# Refining a minibinder against ribosomal protein L31e

The target is L31e, a protein of the 50S ribosomal subunit from the archaeal class Thermoprotei.

Target sequence: MSGEIKVWRSKIAPTTRGAIFRAKRWFYATFFSKAPEDKREASKRNWTQLARKLVEETNKEGVSDKGGRVIIYYKDEDGVFTPIRAEVEVYVLEPIKTITVPFTEGSETSENISEVEAEIEEE

Starting minibinder: QESEDEYEQRMDRIARRELERLRKAGKITEEQERELDAFFFVQLEELGGDAALEAMLRRAEAMSP

Predicted complex (target, then binder):
């Protein structure tokens, strides 16, 4: 039924901003790529308004770089994405411990370790 | 090889860094930074990354005294 409220949830992402981009990917895959042209444009207008609000509210709360999940409550109104509300769950993600899992037995006590430069990212 | 999604997220990071630079330089307020960030995200939907960044920077200049 077109009046049924549906829910989409992201996985928990390293940042709420990243979770918003995951929601964007889901929106385009679900309501844009498979819809007739007139419904695509109506859905895109609605998505753009929702995305703007998500960015505005997470920025206002100072949580754009915190871990988080985006939850979207919406209706599919005859193929048009019609958001009702969204929720952003915000988390502090921190490491607890490092577990060493040996692969090679009898590792010797002197190790020559080089950090792979391509894995170092600047933020 | 960079996907369109990866490109847009990279452009988003660039835009946010540019806005932070402008705020720290005193050229925009914290509130204007937030407004421009949301404006950029809307422009990203309409124009694509390079044009959205240009539009954001032009709007930021218009806000400056």
């Amino acid at each position: 039924m077109s009046g049924e409220i549906k829910v989409w949830r992201s996985k928990i992402a390293p940042t709420t901003r990243g979770a918003i981009f995951r929601a964007k990917r889901w929106f385009y895959a679900t309501f844009f790529s498979k819809a007739p042209e007139d419904k695509r444009e109506a859905s895109k207008r609605n998505w753009t308004q929702l995305a703007r609000k998500l960015v505005e509210e997470t920025n206002k709360e100072g949580v754009s770089d915190k871990g988080g999940r985006v939850i979207i409550y919406y209706k599919d109104e005859d193929g048009v994405f019609t958001p009702i509300r969204a929720e952003v769950e915000v988390y502090v993600l921190e490491p607890i411990k490092t577990i060493t899992v040996p692969f090679t037995e009898g590792s010797e006590t002197s190790e020559n370790i080089s950090e792979v430069e391509a894995e170092i990212e600047e933020e | 090889q960079e996907s369109e999604d990866e490109y847009e997220q990279r452009m988003d990071r660039i835009a946010r860094r540019e806005l932070e630079r402008l705020r720290k330089a005193g050229k925009i307020t914290e509130e204007q930074e937030r407004e421009l960030d949301a404006f950029f995200f809307v422009q990203l939907e309409e124009l694509g990354g390079d044009a959205a960044l240009e539009a954001m920077l032009r709007r930021a200049e218009a806000m400056s005294p």

The site on the target is mostly helical. It combines nonpolar I20, F21, A51 and V55 with basic residues, including R17, K24, R25 and K44. The binder meets it with its first two helices.

All structures and outcomes here are computed, so experiments might show different effects on binding. Each variant is made from the current lead, the best design so far, and compared with it.

## 1. R34Y, E45D and E46D

Together, R34Y, E45D and E46D in helix 2 give a predicted gain. The tyrosine keeps the arginine's contact with target N59 and adds K60. Binder D45 no longer reaches target T48 or the K44 backbone, but retains the K24 salt bridge and hydrogen bonds to Y28 and W47. Binder D46 forms a salt bridge with target K44, which the glutamate only grazed. That charge pair may help, though no mutation is tested alone. All three carry forward.

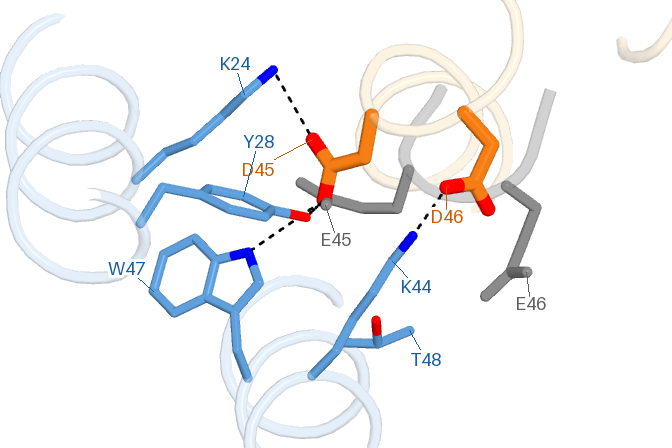
E45D and E46D, with old side chains in gray, new ones in orange, and target K24, Y28, K44, W47 and T48 in blue. Only one of the repeated predictions is pictured each time, with dashes for its possible hydrogen bonds; the text goes by what most predictions agree on, which may be fewer bonds.

## 2. E4K and Y34R

Combining E4K with the reversion Y34R leaves predicted affinity about the same. Position 4, in helix 1, has no lasting contact either way, and arginine at 34 lies against target N59 and K60 as tyrosine does. An aromatic ring therefore seems optional there. The current lead stays.

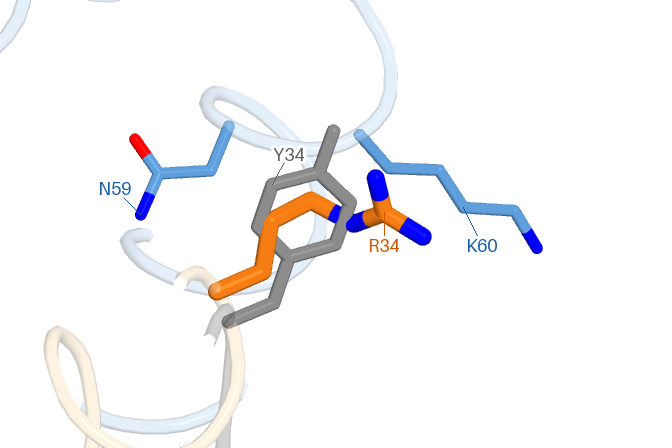
Y34R beside target N59 and K60.

## 3. R16M and F41Y

R16M with F41Y brings a large predicted loss, and the binder cannot be placed reliably. In the current lead, R16 pairs with target D65, while F41 sits among target R17, I20, F21, A51 and V55. Methionine cannot form that salt bridge, and tyrosine would bring a hydroxyl into mostly nonpolar surroundings. Either could be responsible.

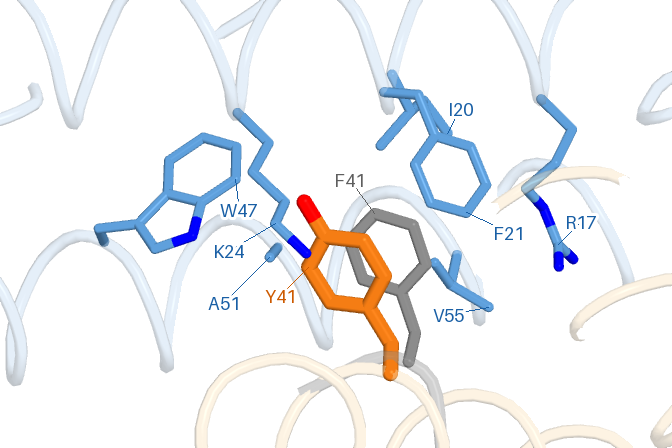
F41Y laid onto the earlier design's pose, among target R17, I20, F21, A51 and V55.

## 4. F41Y and D45I

The variant carrying F41Y and D45I comes out far behind in the prediction, with no trustworthy binding arrangement. Isoleucine cannot reproduce the aspartate's salt bridge to target K24 or its hydrogen bonds to Y28 and W47. A second loss involving F41Y casts suspicion on the hydroxyl, but its partner again offers another explanation.

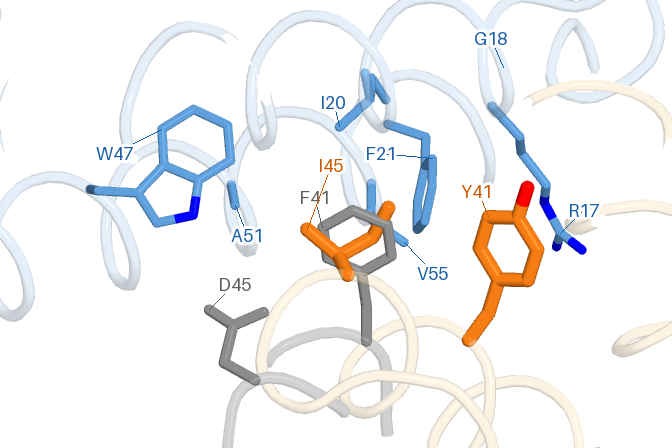
F41Y and D45I, with target I20, F21, W47, A51 and V55.

## 5. A38V and L44Y

A38V and L44Y, both in helix 2, are expected to reduce affinity sharply. The new contacts are uncertain, but the old ones offer clues. Binder A38 fits against target R52, V55 and E56, where a branched valine may lack room. Binder L44 rests on target F21, a contact that the larger, more polar tyrosine could disturb.

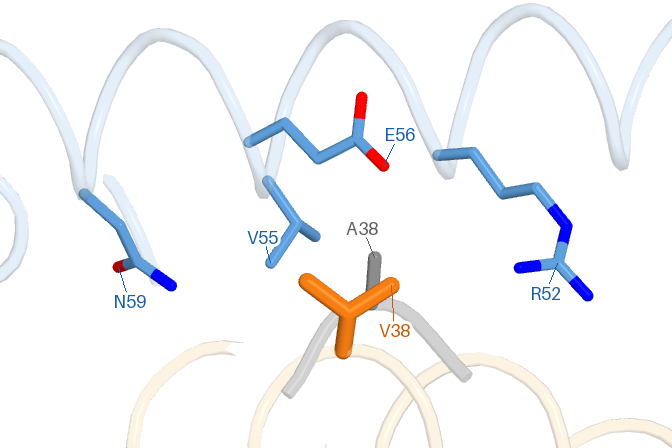
A38V near target R52, V55, E56 and N59.

## 6. E8K, Y34L and E35D

With E8K, Y34L and E35D, the design is inferior by the score. Reversing the charge at position 8 in helix 1 removes a salt bridge to target K24. Binder L34 keeps target N59 but loses K60, and binder D35 sits near the similarly charged target E56. The hydrogen bond from binder D45 to target Y28 also disappears. Poorer charge matching plausibly contributes.

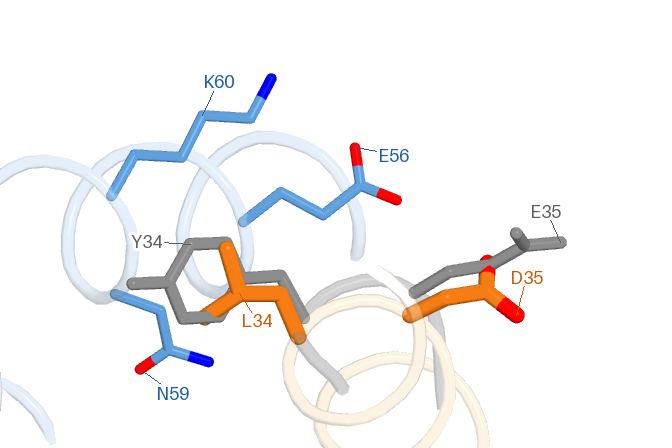
Y34L and E35D beside target E56, N59 and K60.

## 7. E8D, A38V and D45E

E8D, A38V and D45E produce a large predicted loss, leaving the binder's placement unresolved. Both acids pair with target K24 in the current lead, and the mutations change their reach while preserving charge. Glutamate at 45 is accommodated in the starting design, so crowding by valine or the shorter acid at 8 seems a likelier cause.

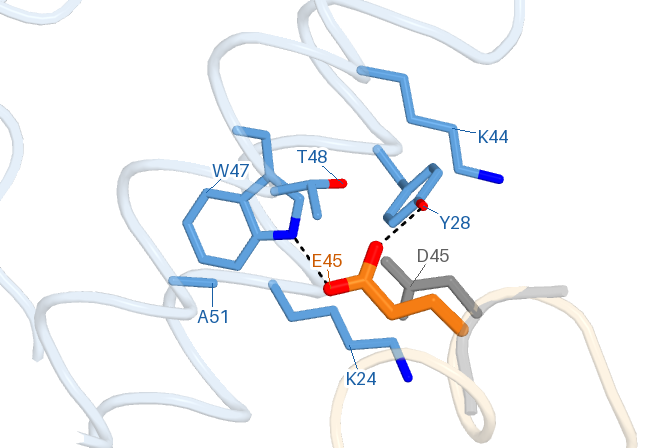
D45E with target K24, Y28, K44, W47 and T48.

## 8. E8Q and D12E

The pair E8Q and D12E comes out behind in the prediction. Neutral glutamine trades the salt bridge to target K24 for contact with F21. Binder E12 still pairs with target R17, but both it and binder Q9 lose touch with target F21. New salt bridges, from binder E31 and E35 to target K60 and R52 respectively, apparently do not compensate.

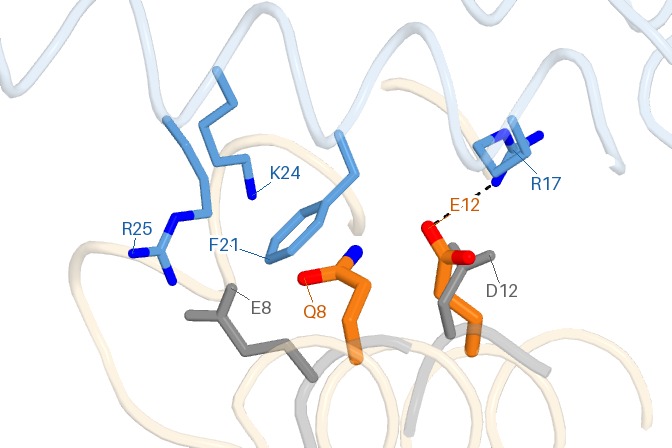
E8Q and D12E facing target R17, F21, K24 and R25.

## 9. F41H and L44F

F41H plus L44F is far inferior by the score and yields no dependable model of the complex. Both original residues lean on target F21. Histidine is smaller and more polar than phenylalanine, so it may cover the nonpolar patch poorly, while a rigid ring at 44 may fit less well than leucine.

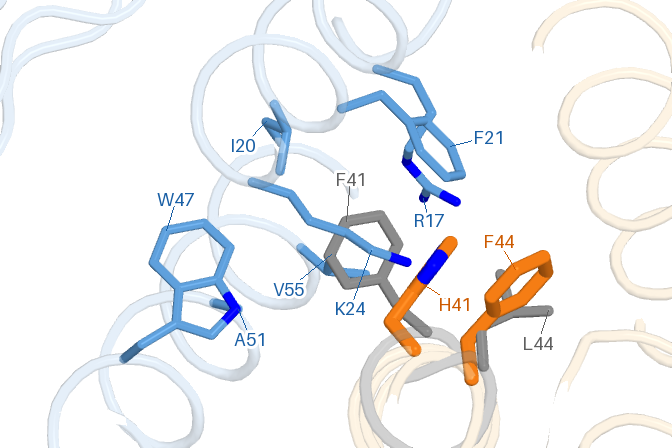
F41H and L44F laid onto the earlier design's pose, with target I20, F21, K24, A51 and V55.

## 10. D5Q and R16V

In helix 1, D5Q and R16V are expected to reduce affinity greatly, and the binding geometry becomes uncertain. Each removes a charged partner: binder D5 pairs with target R25, and binder R16 with target D65. The arginine also lies near positively charged target R17, but any relief from that repulsion appears to be outweighed.

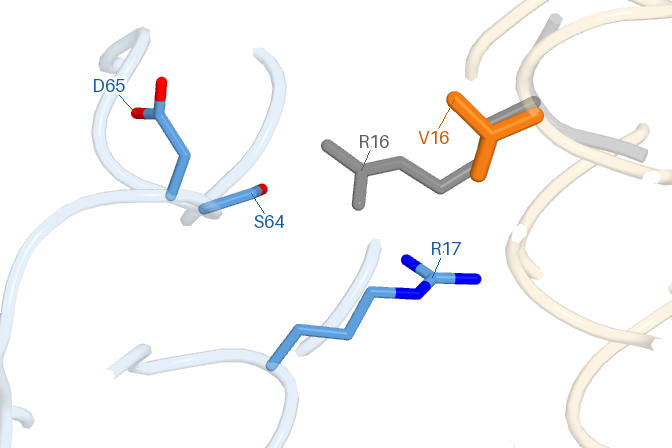
R16V near target R17, S64 and D65.

## 11. E8F, R13I and A38Y

Introducing E8F, R13I and A38Y puts the variant far behind in the prediction, without a credible bound position. Binder R13 has no persistent target contact to lose. Phenylalanine at 8, however, cannot form the salt bridge to target K24, and tyrosine at 38 probably crowds the target helix bearing R52, V55 and E56.

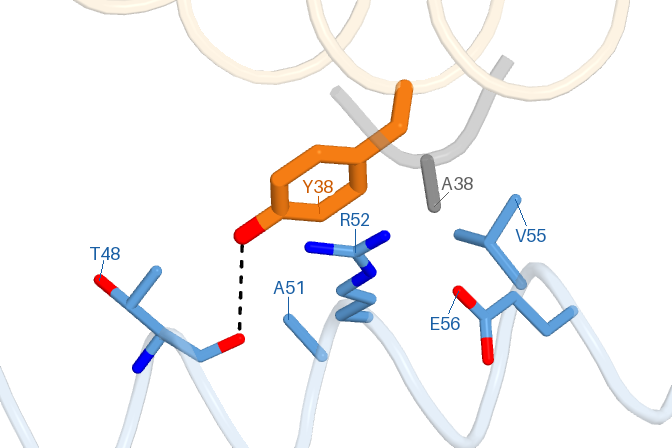
A38Y against target T48, A51, R52, V55 and E56.

## 12. E4K and Q9E

E4K together with Q9E is expected to enhance affinity. Position 4 remains off the interface. Glutamate at 9 preserves the glutamine's contact with target F21 and adds a salt bridge to R25, despite approaching the target's acidic E121. Adding charge with little change in shape is the likelier source of the gain. Both mutations enter the current lead.

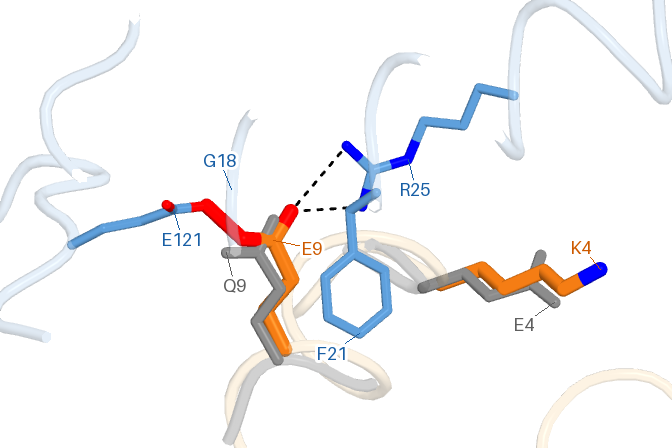
Q9E and E4K, with target G18, F21, R25 and E121.

## 13. G49P and A51G

G49P and A51G, in the binder's third helix, come out ahead in the prediction. Neither position contacts the target steadily, before or after. Elsewhere, binder E8 gains contact with target F21 and a salt bridge to R25, and binder F41 reaches target K24, while packing around target R17 thins. Proline restricts a backbone and glycine loosens it, so the helices may settle differently, but the contacts do not establish a cause. Both mutations are kept.

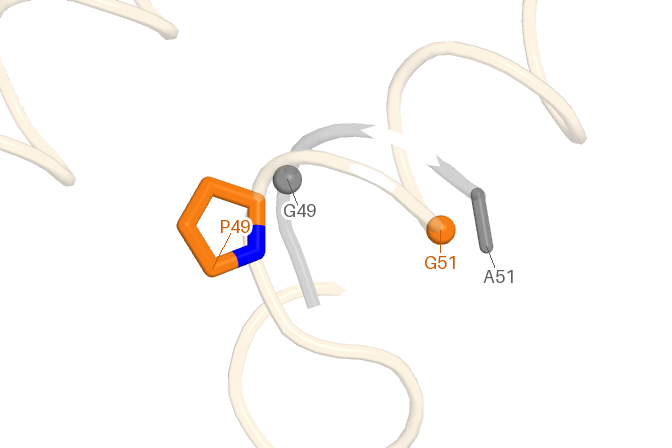
G49P and A51G, with no target residue close enough to draw.

## 14. Q1H and D37S

For Q1H with D37S, the result is a predicted loss. The binder's first residue makes no stable contact in either form. Serine at 37 hydrogen-bonds to target R17 and N59, but gives up the aspartate's salt bridge to R17 and contact with V55. This suggests that a neutral hydrogen bond is an incomplete substitute for the charge pair.

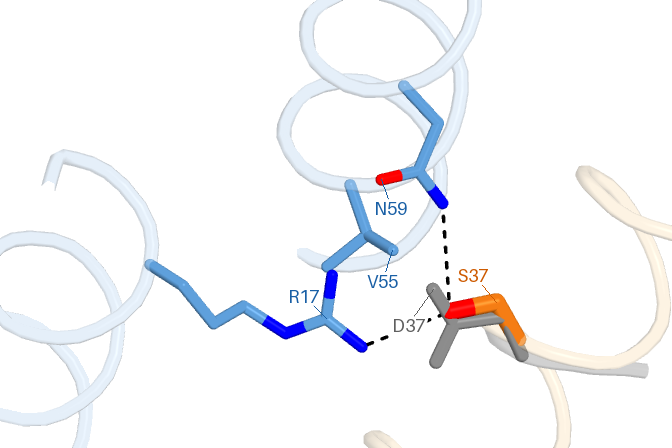
D37S beside target R17, V55 and N59.

## 15. Q1N, E9R and D46Q

Q1N, E9R and D46Q make the design far inferior by the score, and no reliable complex emerges. In the current lead, E9 and D46 form salt bridges with target R25 and K44 respectively. Arginine would turn the first attraction into repulsion, and glutamine would remove the second. These changes probably matter more than the one at the chain's tip.

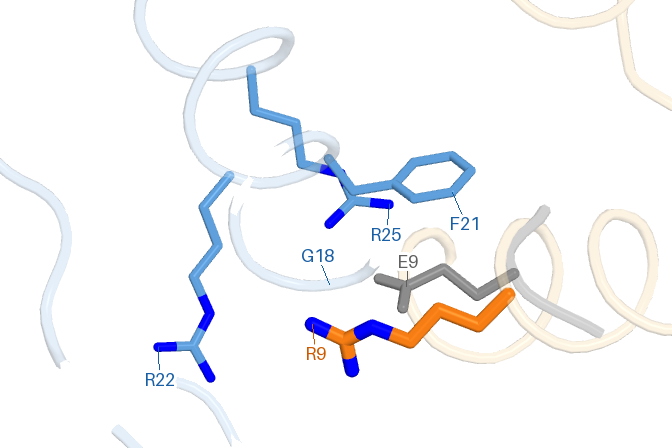
E9R laid onto the earlier design's pose, near target G18, F21, R22 and R25.

## 16. E6Y and E8W

E6Y and E8W lead to a large predicted loss. Position 6 stays clear of the interface. Glutamate at 8 touches target F21 and bridges both K24 and R25, whereas tryptophan merely brushes F21 and K24. Losing those charge pairs is the likeliest explanation, and renewed packing of binder D12 and R16 against target R17 does not offset it. The current lead is unchanged.

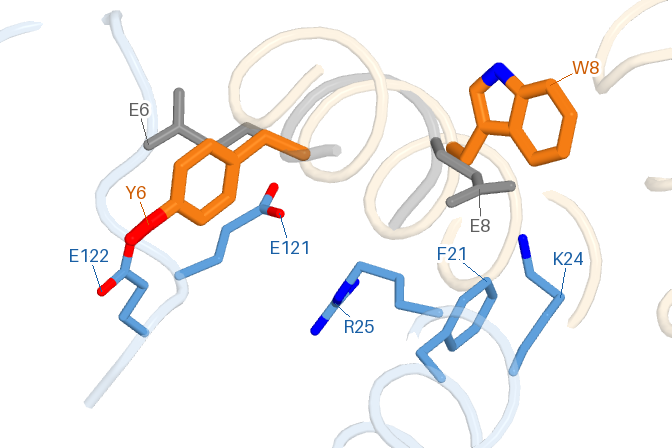
E8W and E6Y, with target F21, K24, R25, E121 and E122.

## The final design and what the target favors

Variant 13 is the best overall and comes out far ahead of the start in the prediction, with a confidently modelled interface. It carries E4K, Q9E, R34Y, E45D, E46D, G49P and A51G.

Final sequence: QESKDEYEERMDRIARRELERLRKAGKITEEQEYELDAFFFVQLDDLGPDGALEAMLRRAEAMSP

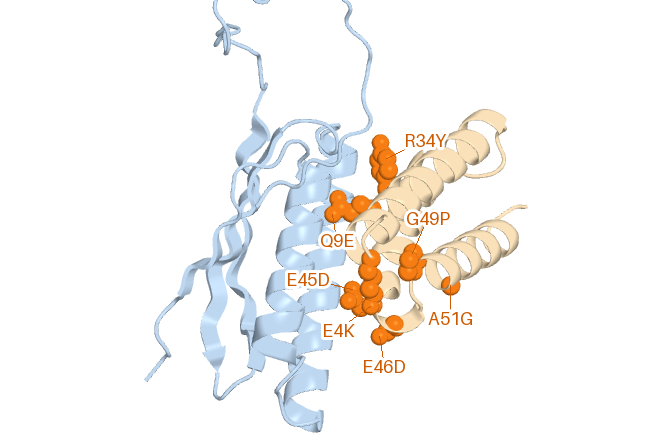
The final complex, with the target in pale blue, the binder in pale orange, and side chains that differ from the start as orange spheres.

The predictions favor a compact nonpolar center on helix 2. Binder F41 covers target I20, F21, A51 and V55, supported by L44 and a small A38 on the binder. Every variant that makes 41 more polar or enlarges 38 or 44 falls far behind, although none tests such a mutation alone.

Around that center, they favor acids facing the target's basic residues: binder D5, E8 and E9 for target R25, E8 and D45 for K24, D12 and D37 for R17, and D46 for K44. Binder R16 supplies the opposite pairing with target D65, and either tyrosine or arginine at 34 spans target N59 and K60.

For predicted affinity, the changes to avoid are neutralizing or reversing these paired charges and adding bulk or polarity to the nonpolar center.